# Editing a minibinder against a MoaD/ThiS family protein

The target is a MoaD/ThiS family protein from Bacillales.

Target sequence: MTYKNKMIVKVVSFIPYLDIIQEEYYLEQTLSIGEFLVTLGLKWDEDALVVVNRVICSDEAKKLQDGDVIELLIPLSGG

Starting binder: SLEDVELALENMSALKAKLRRYMKSGKSPKEKRKKLELARQPFHNAVDYQIEDEEIRRELKKEFDEFIDSLLEEVKRMEQ

This is the structural model for those sequences.
Amino acid sequence: MTYKNKMIVKVVSFIPYLDIIQEEYYLEQTLSIGEFLVTLGLKWDEDALVVVNRVICSDEAKKLQDGDVIELLIPLSGG
Amino acid sequence: SLEDVELALENMSALKAKLRRYMKSGKSPKEKRKKLELARQPFHNAVDYQIEDEEIRRELKKEFDEFIDSLLEEVKRMEQ
């Protein structure tokens, strides 16, 4: 049952200035939510509001799973 | 459902706390005004995505907009 890649996560961004065009992302390996955001050119920010499967995620080390839905509401930069 | 509404309320509470913290930053009043105005649409979009009941959508949006308006009043005083 070991399948080499292939998890799919869905991103819903409510942040107008982010250049996120794709709704689904194919991952070759398990990533944390923080690592995944880095692949999108984003940084985990303590002021950001990230929701995974409709539950607020405050742990950047949380491992993503196949079928996860990630909602990005607002990253606020602290400067 | 009630679960959906509870999540939306938690998200609104968390967003309010983040914005209150942002207000304490050293950013200029102009920057704060812009950030606050930009926060409205993402919350409205999330509510529309998560909540089926139109009356509840309206109430949540109104509460958040009133919060944003209150912070904008604080910014206005900084500009004087």

All structures and binding outcomes here are computed predictions, not experimental measurements.

## Candidate 1: Q50Y

Could Q50Y give the binder a tighter hold on the target?

Result: Yes, a tighter hold is predicted. On the binder's second helix, Q50 hydrogen-bonds to target E71. Tyrosine keeps that bond and lays its ring against target F14 and E71, so the gain plausibly comes from covering more surface without giving up a polar partner. Elsewhere, binder K35 gains a salt bridge to target D47. This candidate becomes the running best.

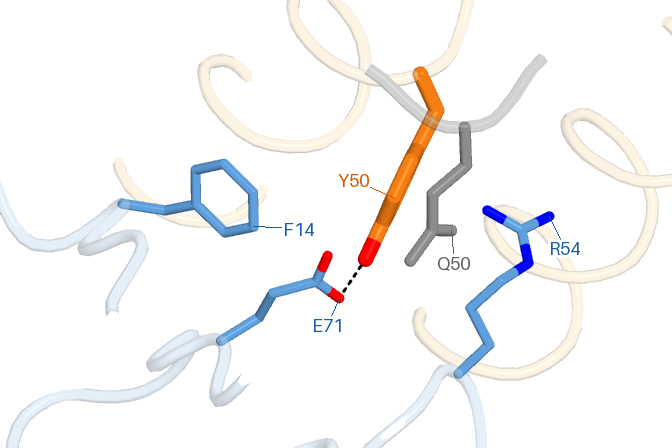
Q50Y is shown with target F14, R54 and E71, the old side chain in gray, the new one in orange and target residues in blue. These views use one predicted model apiece and draw its polar contacts as dashes; the text counts only contacts that most of the models share.

## Candidate 2: E3D/Y22R/P42S

E3D/Y22R/P42S would impair recognition of the target. True or false?

Result: False; predicted recognition improves. Binder Y22 only grazes target D47, whereas R22 meets it with an opposite charge and forms a salt bridge. Binder S42 trades proline's contact with target P16 for hydrogen bonds to the backbone of target F14 and L73, while D3 preserves the backbone hydrogen bond to target R54. Binder L38 also reaches target P16, and A46 leaves target L73. No single edit can claim the gain, and all three enter the running best.

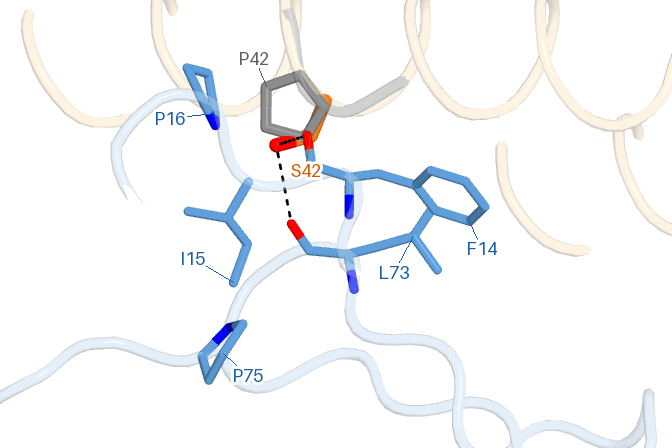
P42S is shown with target F14, I15, P16, L73 and P75.

## Candidate 3: S13A/A14V/E31K

Is binding gained or reduced with S13A/A14V/E31K?

Result: Neither; predicted binding is about the same. On the first helix, valine extends position 14's contact from target L49 to I56 as well. Binder N11 picks up target L49, and A46 regains target L73. Binder positions 13 and 31 have no lasting contact before or after. The added contacts bring no net benefit, and the running best stands.

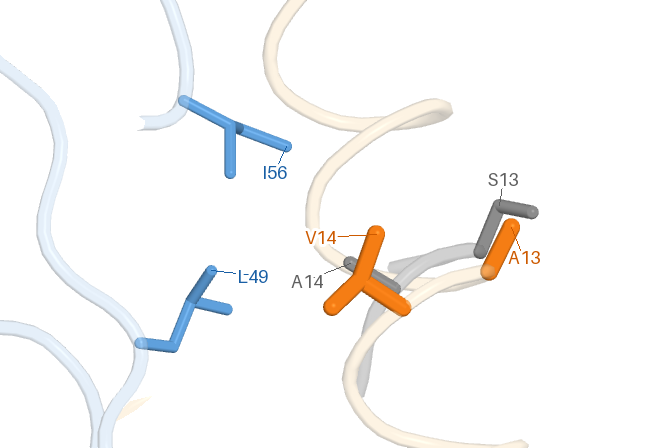
A14V and S13A are shown with target L49 and I56.

## Candidate 4: A39V

Is binding to the target worse or better with A39V?

Result: Worse, in the prediction. Binder A39, on the second helix, has no regular partner on the target. Valine merely brushes target I74, and binder K18 no longer rests against target A48. A branched side chain may fit this spot poorly or suit the helix less well than alanine does. The edit is dropped.

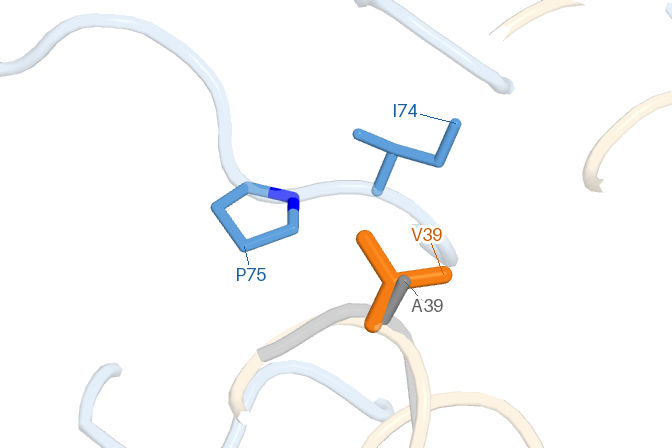
A39V is shown with target I74 and P75.

## Candidate 5: D3Y/A39W/N45D

Could D3Y/A39W/N45D tighten the binder's hold?

Result: No, the predicted hold is far looser. The complex cannot be modelled reliably, so only the old contacts are known. Binder D3 has a backbone hydrogen bond to target R54, and N45 lies against target F14 and bonds to its backbone. Aspartate lacks asparagine's hydrogen-bond donor, and tryptophan may crowd position 39, where even valine fares poorly. Either could contribute, and none of the edits is kept.

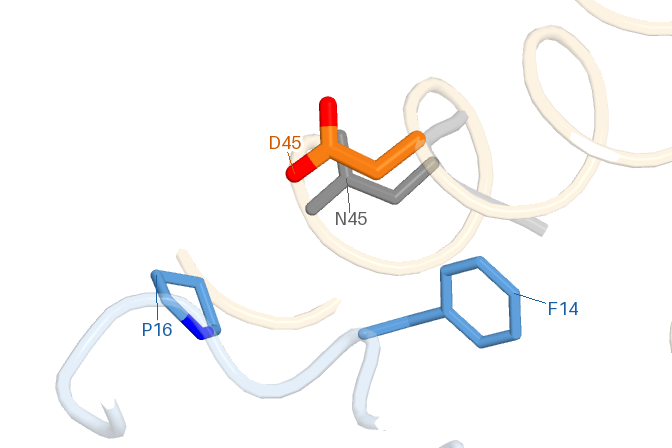
N45D is shown with target F14 and P16.

## Candidate 6: D4Y/L15Y/K35L

D4Y/L15Y/K35L would impair recognition of the target. True or false?

Result: True; predicted recognition is severely impaired. Binder D4 and K35 give up their salt bridges to target R54 and D47. Y4 simply leans on target R54, and L35 finds no lasting partner. Binder Y15 keeps leucine's contacts with target L49 and I74 and adds L73, including a hydrogen bond to its backbone. The lost charge pairs are a likely cause, although the larger ring at 15 may share the blame. The running best is unchanged.

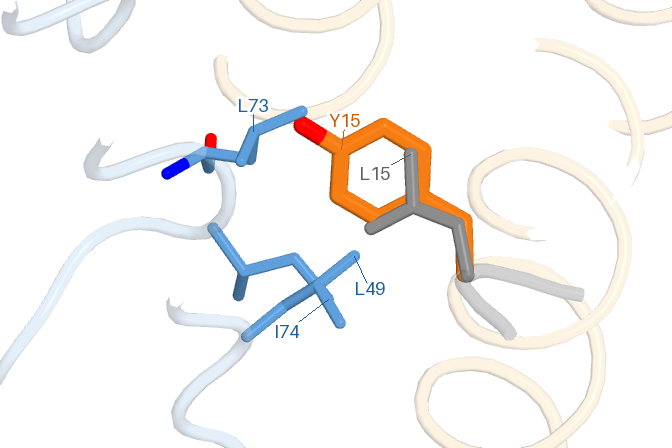
L15Y is shown with target L49, L73 and I74.

## Candidate 7: E59A

Is binding gained or reduced with E59A?

Result: Neither; computed binding is essentially unchanged. Position 59 sits on the binder's third helix, where neither glutamate nor alanine engages the target, which probably explains why removing the charge matters so little. The running best keeps E59.

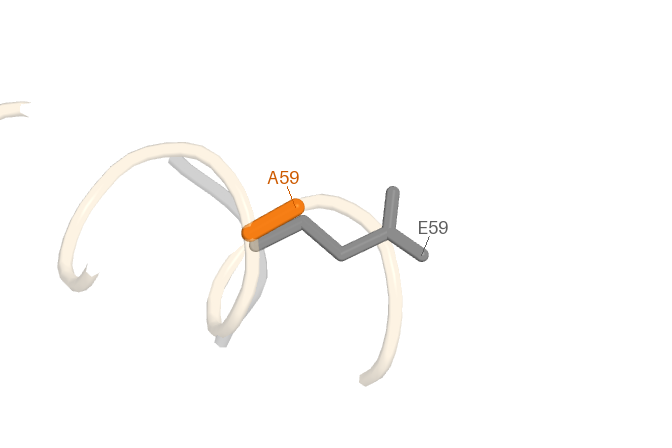
E59A is shown with no target residue near enough to draw.

## Candidate 8: A14V

Is binding worse or better with A14V alone?

Result: Neither; the prediction stays about level. Valine again adds target I56 to alanine's contact with target L49, while binder K18 stops resting against target A48. The small hydrophobic gain may be offset, or may simply be worth little. Alanine stays.

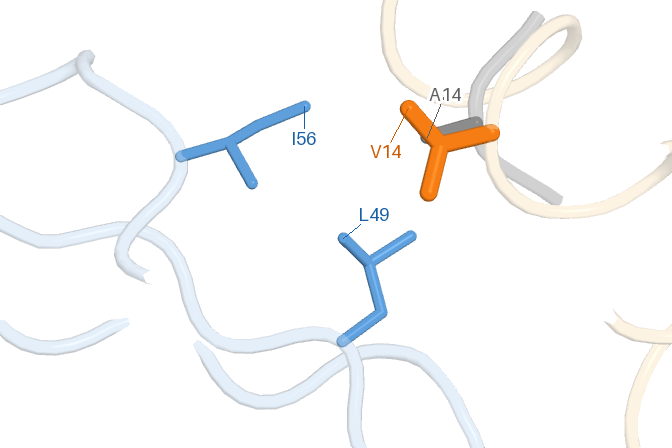
A14V is shown with target L49 and I56.

## Candidate 9: K35S/A46W/Y50R

Could K35S/A46W/Y50R give the binder a firmer grip?

Result: No, a much weaker grip is expected. Serine removes binder K35's salt bridge to target D47 and only skims target L76 and S77. Binder R50 pairs with target E71, but abandons target F14 and brings a positive charge near target R54. Binder W46 keeps target F14, reaches L73 and hydrogen-bonds to E71, while binder N11 and A14 lose target L73 and L49. Repulsion, lost pairing and added bulk could all contribute. The edits are discarded.

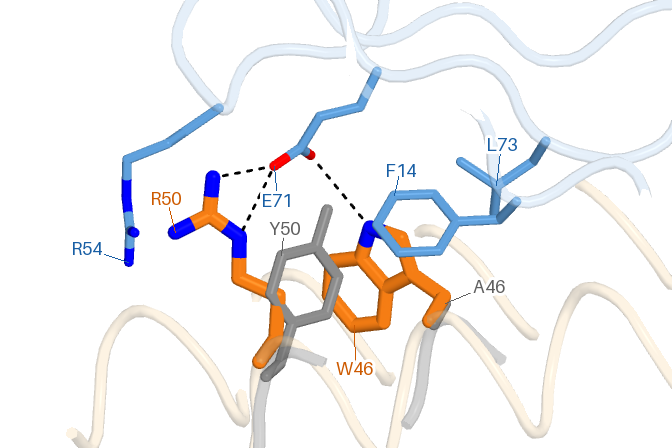
Y50R and A46W are shown with target F14, R54, E71 and L73.

## Candidate 10: D3E/L7M/N11Y

D3E/L7M/N11Y would impair recognition of the target. True or false?

Result: True; modelled recognition declines. Binder E3 loses the backbone hydrogen bond to target R54, while M7 lies along that arginine as leucine does. Where binder N11 touches only target L73, Y11 also reaches V51 and I56 and hydrogen-bonds to E71. The lost bond or an awkward fit for the ring may outweigh these additions, but the contacts do not settle it. The running best stands.

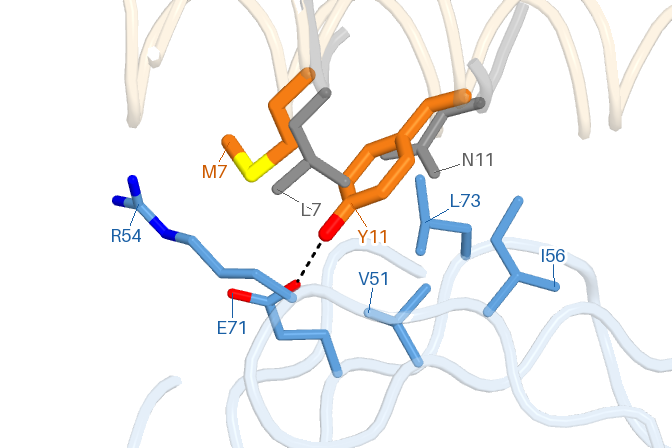
N11Y and L7M are shown with target V51, R54, I56, E71 and L73.

## Candidate 11: L7E/K18Y/Y49W

Is binding gained or reduced with L7E/K18Y/Y49W?

Result: Greatly reduced, by prediction. No trustworthy bound arrangement emerges, so the new contacts are unknown. In the running best, binder L7 rests on target R54, Y49 covers target V12 and F14, and K18 hydrogen-bonds to the backbone of target E46 and A48. Disturbing these separate parts of the interface together may be too much, though blame cannot be divided. Nothing carries forward.

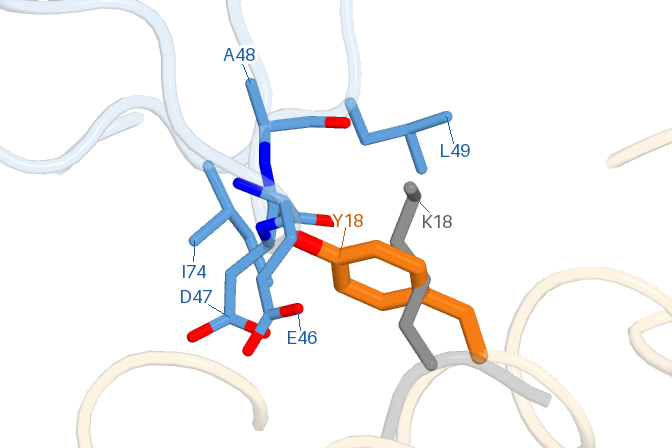
K18Y, laid onto the earlier design's pose, is shown with target E46, D47, A48, L49 and I74.

## Candidate 12: K18F

Is binding to the target worse or better with K18F?

Result: Far worse, in the prediction. From the first helix, binder K18 runs along target D47, A48 and L49 and donates hydrogen bonds to the backbone of E46 and A48. Phenylalanine touches target D47 and I74 but has no donor to offer. Binder N11 and A14 also lose target L73 and L49, although S42 settles against target F14 and L73. This lone edit suggests that lysine anchors the helix to the target loop. K18 stays.

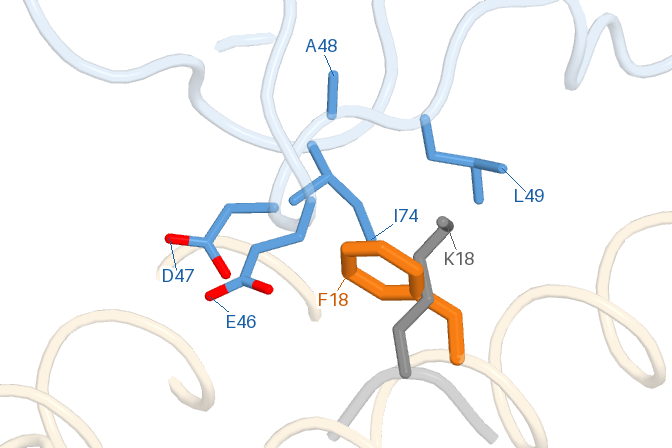
K18F is shown with target E46, D47, A48, L49 and I74.

## Candidate 13: E10V

Could E10V give the binder a tighter hold on the target?

Result: No, the computed hold is looser. Glutamate and valine at this first-helix position both make only glancing contact with target I56, so the contacts do not explain the loss. Valine's weaker preference for helices is one possibility. The running best keeps E10.

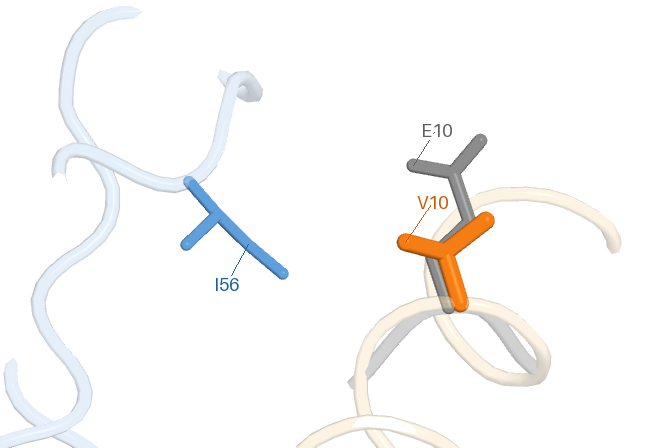
E10V is shown with target I56.

## Candidate 14: L9R/N11I/E73A

L9R/N11I/E73A would impair recognition of the target. True or false?

Result: False; recognition is predicted to improve. Binder I11 keeps asparagine's contact with target L73 and adds V51, replacing a polar amide with a hydrocarbon beside hydrophobic partners. Binder S42 now also presses on target L73, while K18 eases off target A48. Binder positions 9 and 73 have no lasting target contact before or after, making N11I the likeliest contributor, though it is not tested alone. All three edits join the running best.

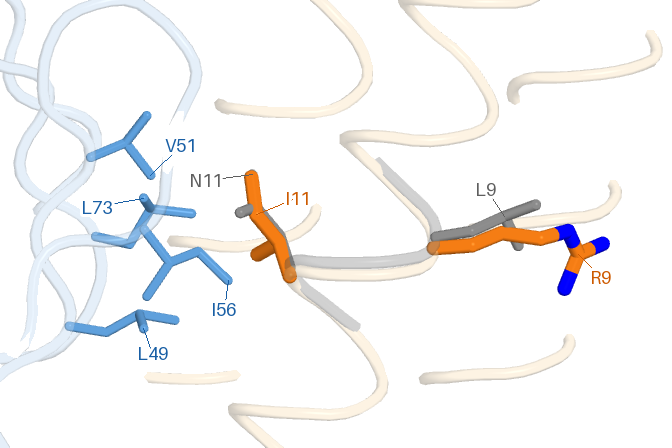
N11I and L9R are shown with target L49, V51, I56 and L73.

## Candidate 15: L38V/S42Y/Y50K

Is binding gained or reduced with L38V/S42Y/Y50K?

Result: Predicted binding is sharply reduced. Binder L38 spans target P16, Y17 and P75, but the shorter valine reaches only P75. Binder Y42 spreads over target F14 to P16 and L73 to P75, without serine's backbone hydrogen bonds. Binder K50 forms a salt bridge with target E71, yet loses F14 and sits near the positive R54. The parallel with Y50R suggests that positive charge is unwelcome there, although neither edit is isolated. The running best stands.

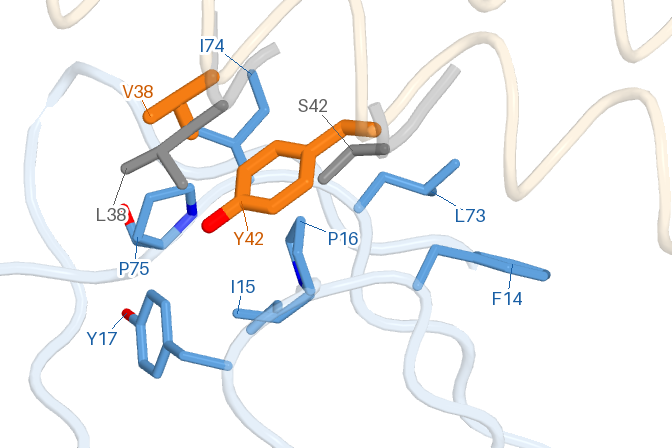
S42Y and L38V are shown with target F14, I15, P16, Y17, L73, I74 and P75.

## Candidate 16: S42P

Is binding worse or better with S42P?

Result: Neither; modelled binding is about the same. Restoring proline exchanges serine's hydrogen bonds to the backbone of target F14 and L73 for nonpolar contact with F14 and P16. Binder I11 gains target I56, and L38 loses target P75. Both compact residues appear workable, hinting that P42S may not drive the gain in candidate 2. Serine stays.

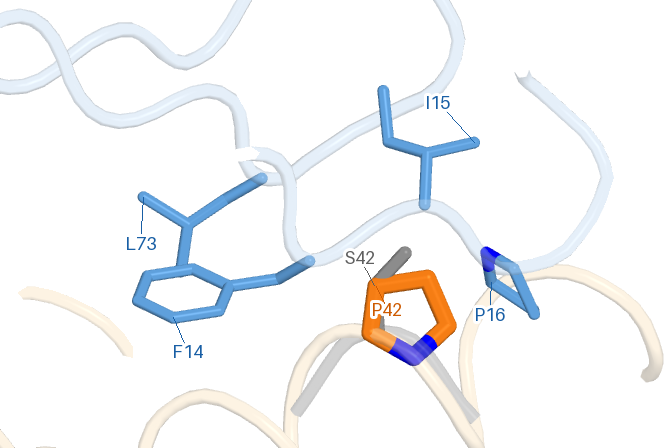
S42P is shown with target F14, I15, P16 and L73.

## Candidate 17: L38E/S42R/A46G

Could L38E/S42R/A46G strengthen the binder's hold?

Result: No, a far looser hold is predicted. Binder E38 loses leucine's contacts with target P16, Y17 and P75. Binder R42 touches target I74 but lacks serine's backbone bonds, and G46 scarcely reaches target F14, which alanine rests against. Binder I11 gains target L49 and I56 as K18 loses target L49. Charges probably suit this nonpolar surface poorly, and glycine may loosen the helix. The edits are dropped.

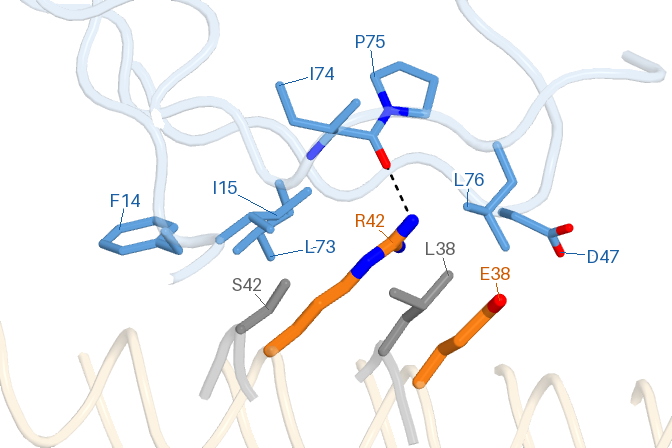
S42R and L38E are shown with target F14, I15, D47, L73, I74, P75 and L76.

## Candidate 18: A14M

A14M would impair recognition of the target. True or false?

Result: False; predicted recognition holds roughly steady. Binder A14 now only brushes target L49 and I56, and methionine makes fuller contact with both. Binder Y50 gains target R54, while S42 no longer presses on target L73. As with valine, extra hydrophobic bulk here seems tolerated but unrewarded. The running best keeps alanine.

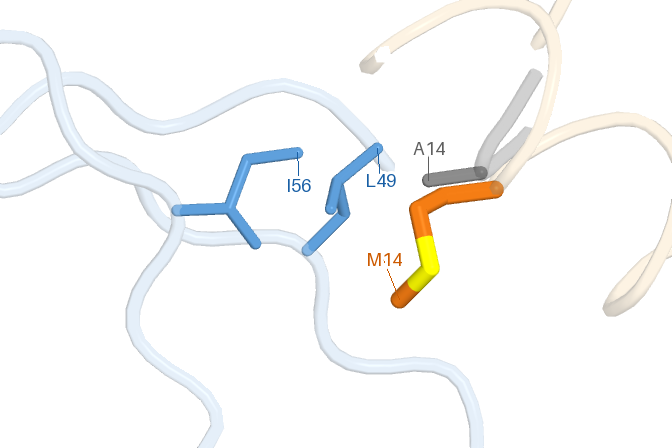
A14M is shown with target L49 and I56.

## The design with E3D/L9R/N11I/Y22R/P42S/Q50Y/E73A

Candidate 14 is the overall best, and is predicted to bind far better than the starting design.

Final sequence: SLDDVELAREIMSALKAKLRRRMKSGKSPKEKRKKLELARQSFHNAVDYYIEDEEIRRELKKEFDEFIDSLLAEVKRMEQ

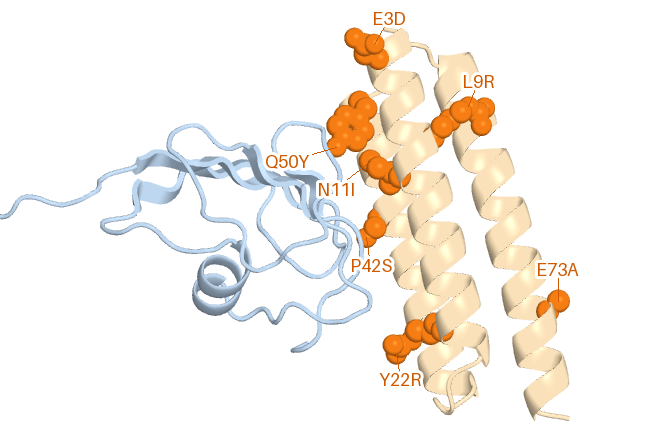
The whole final complex is shown with the target in pale blue, the binder in pale orange and side chains that differ from the start as orange spheres.

So what does this target want from a binder? The predictions favor nonpolar contact bordered by well-matched polar groups. On the binder's first helix, medium-sized hydrophobic residues serve well: I11 against target V51 and L73, and L15 against target L49 and I74. On the second, L38 covers target P16, Y17 and P75, while N45, A46, Y49 and Y50 gather around target F14. Position 42 accepts a compact serine or proline.

Single edits give the clearest support to lysine at 18, which bonds to the backbone of target E46 and A48, and tyrosine at 50, which combines ring contact with a hydrogen bond to target E71. The favored design also sets binder R22 and K35 against target D47, and binder D3, D4 and L7 around target R54.

The predictions disfavor phenylalanine at binder position 18 and valine at 10 or 39. Combined edits warn, less certainly, against breaking the salt bridges, placing positive charge at 50, shortening or charging 38, and enlarging 42. Added contact alone, as at position 14, does not ensure better predicted binding.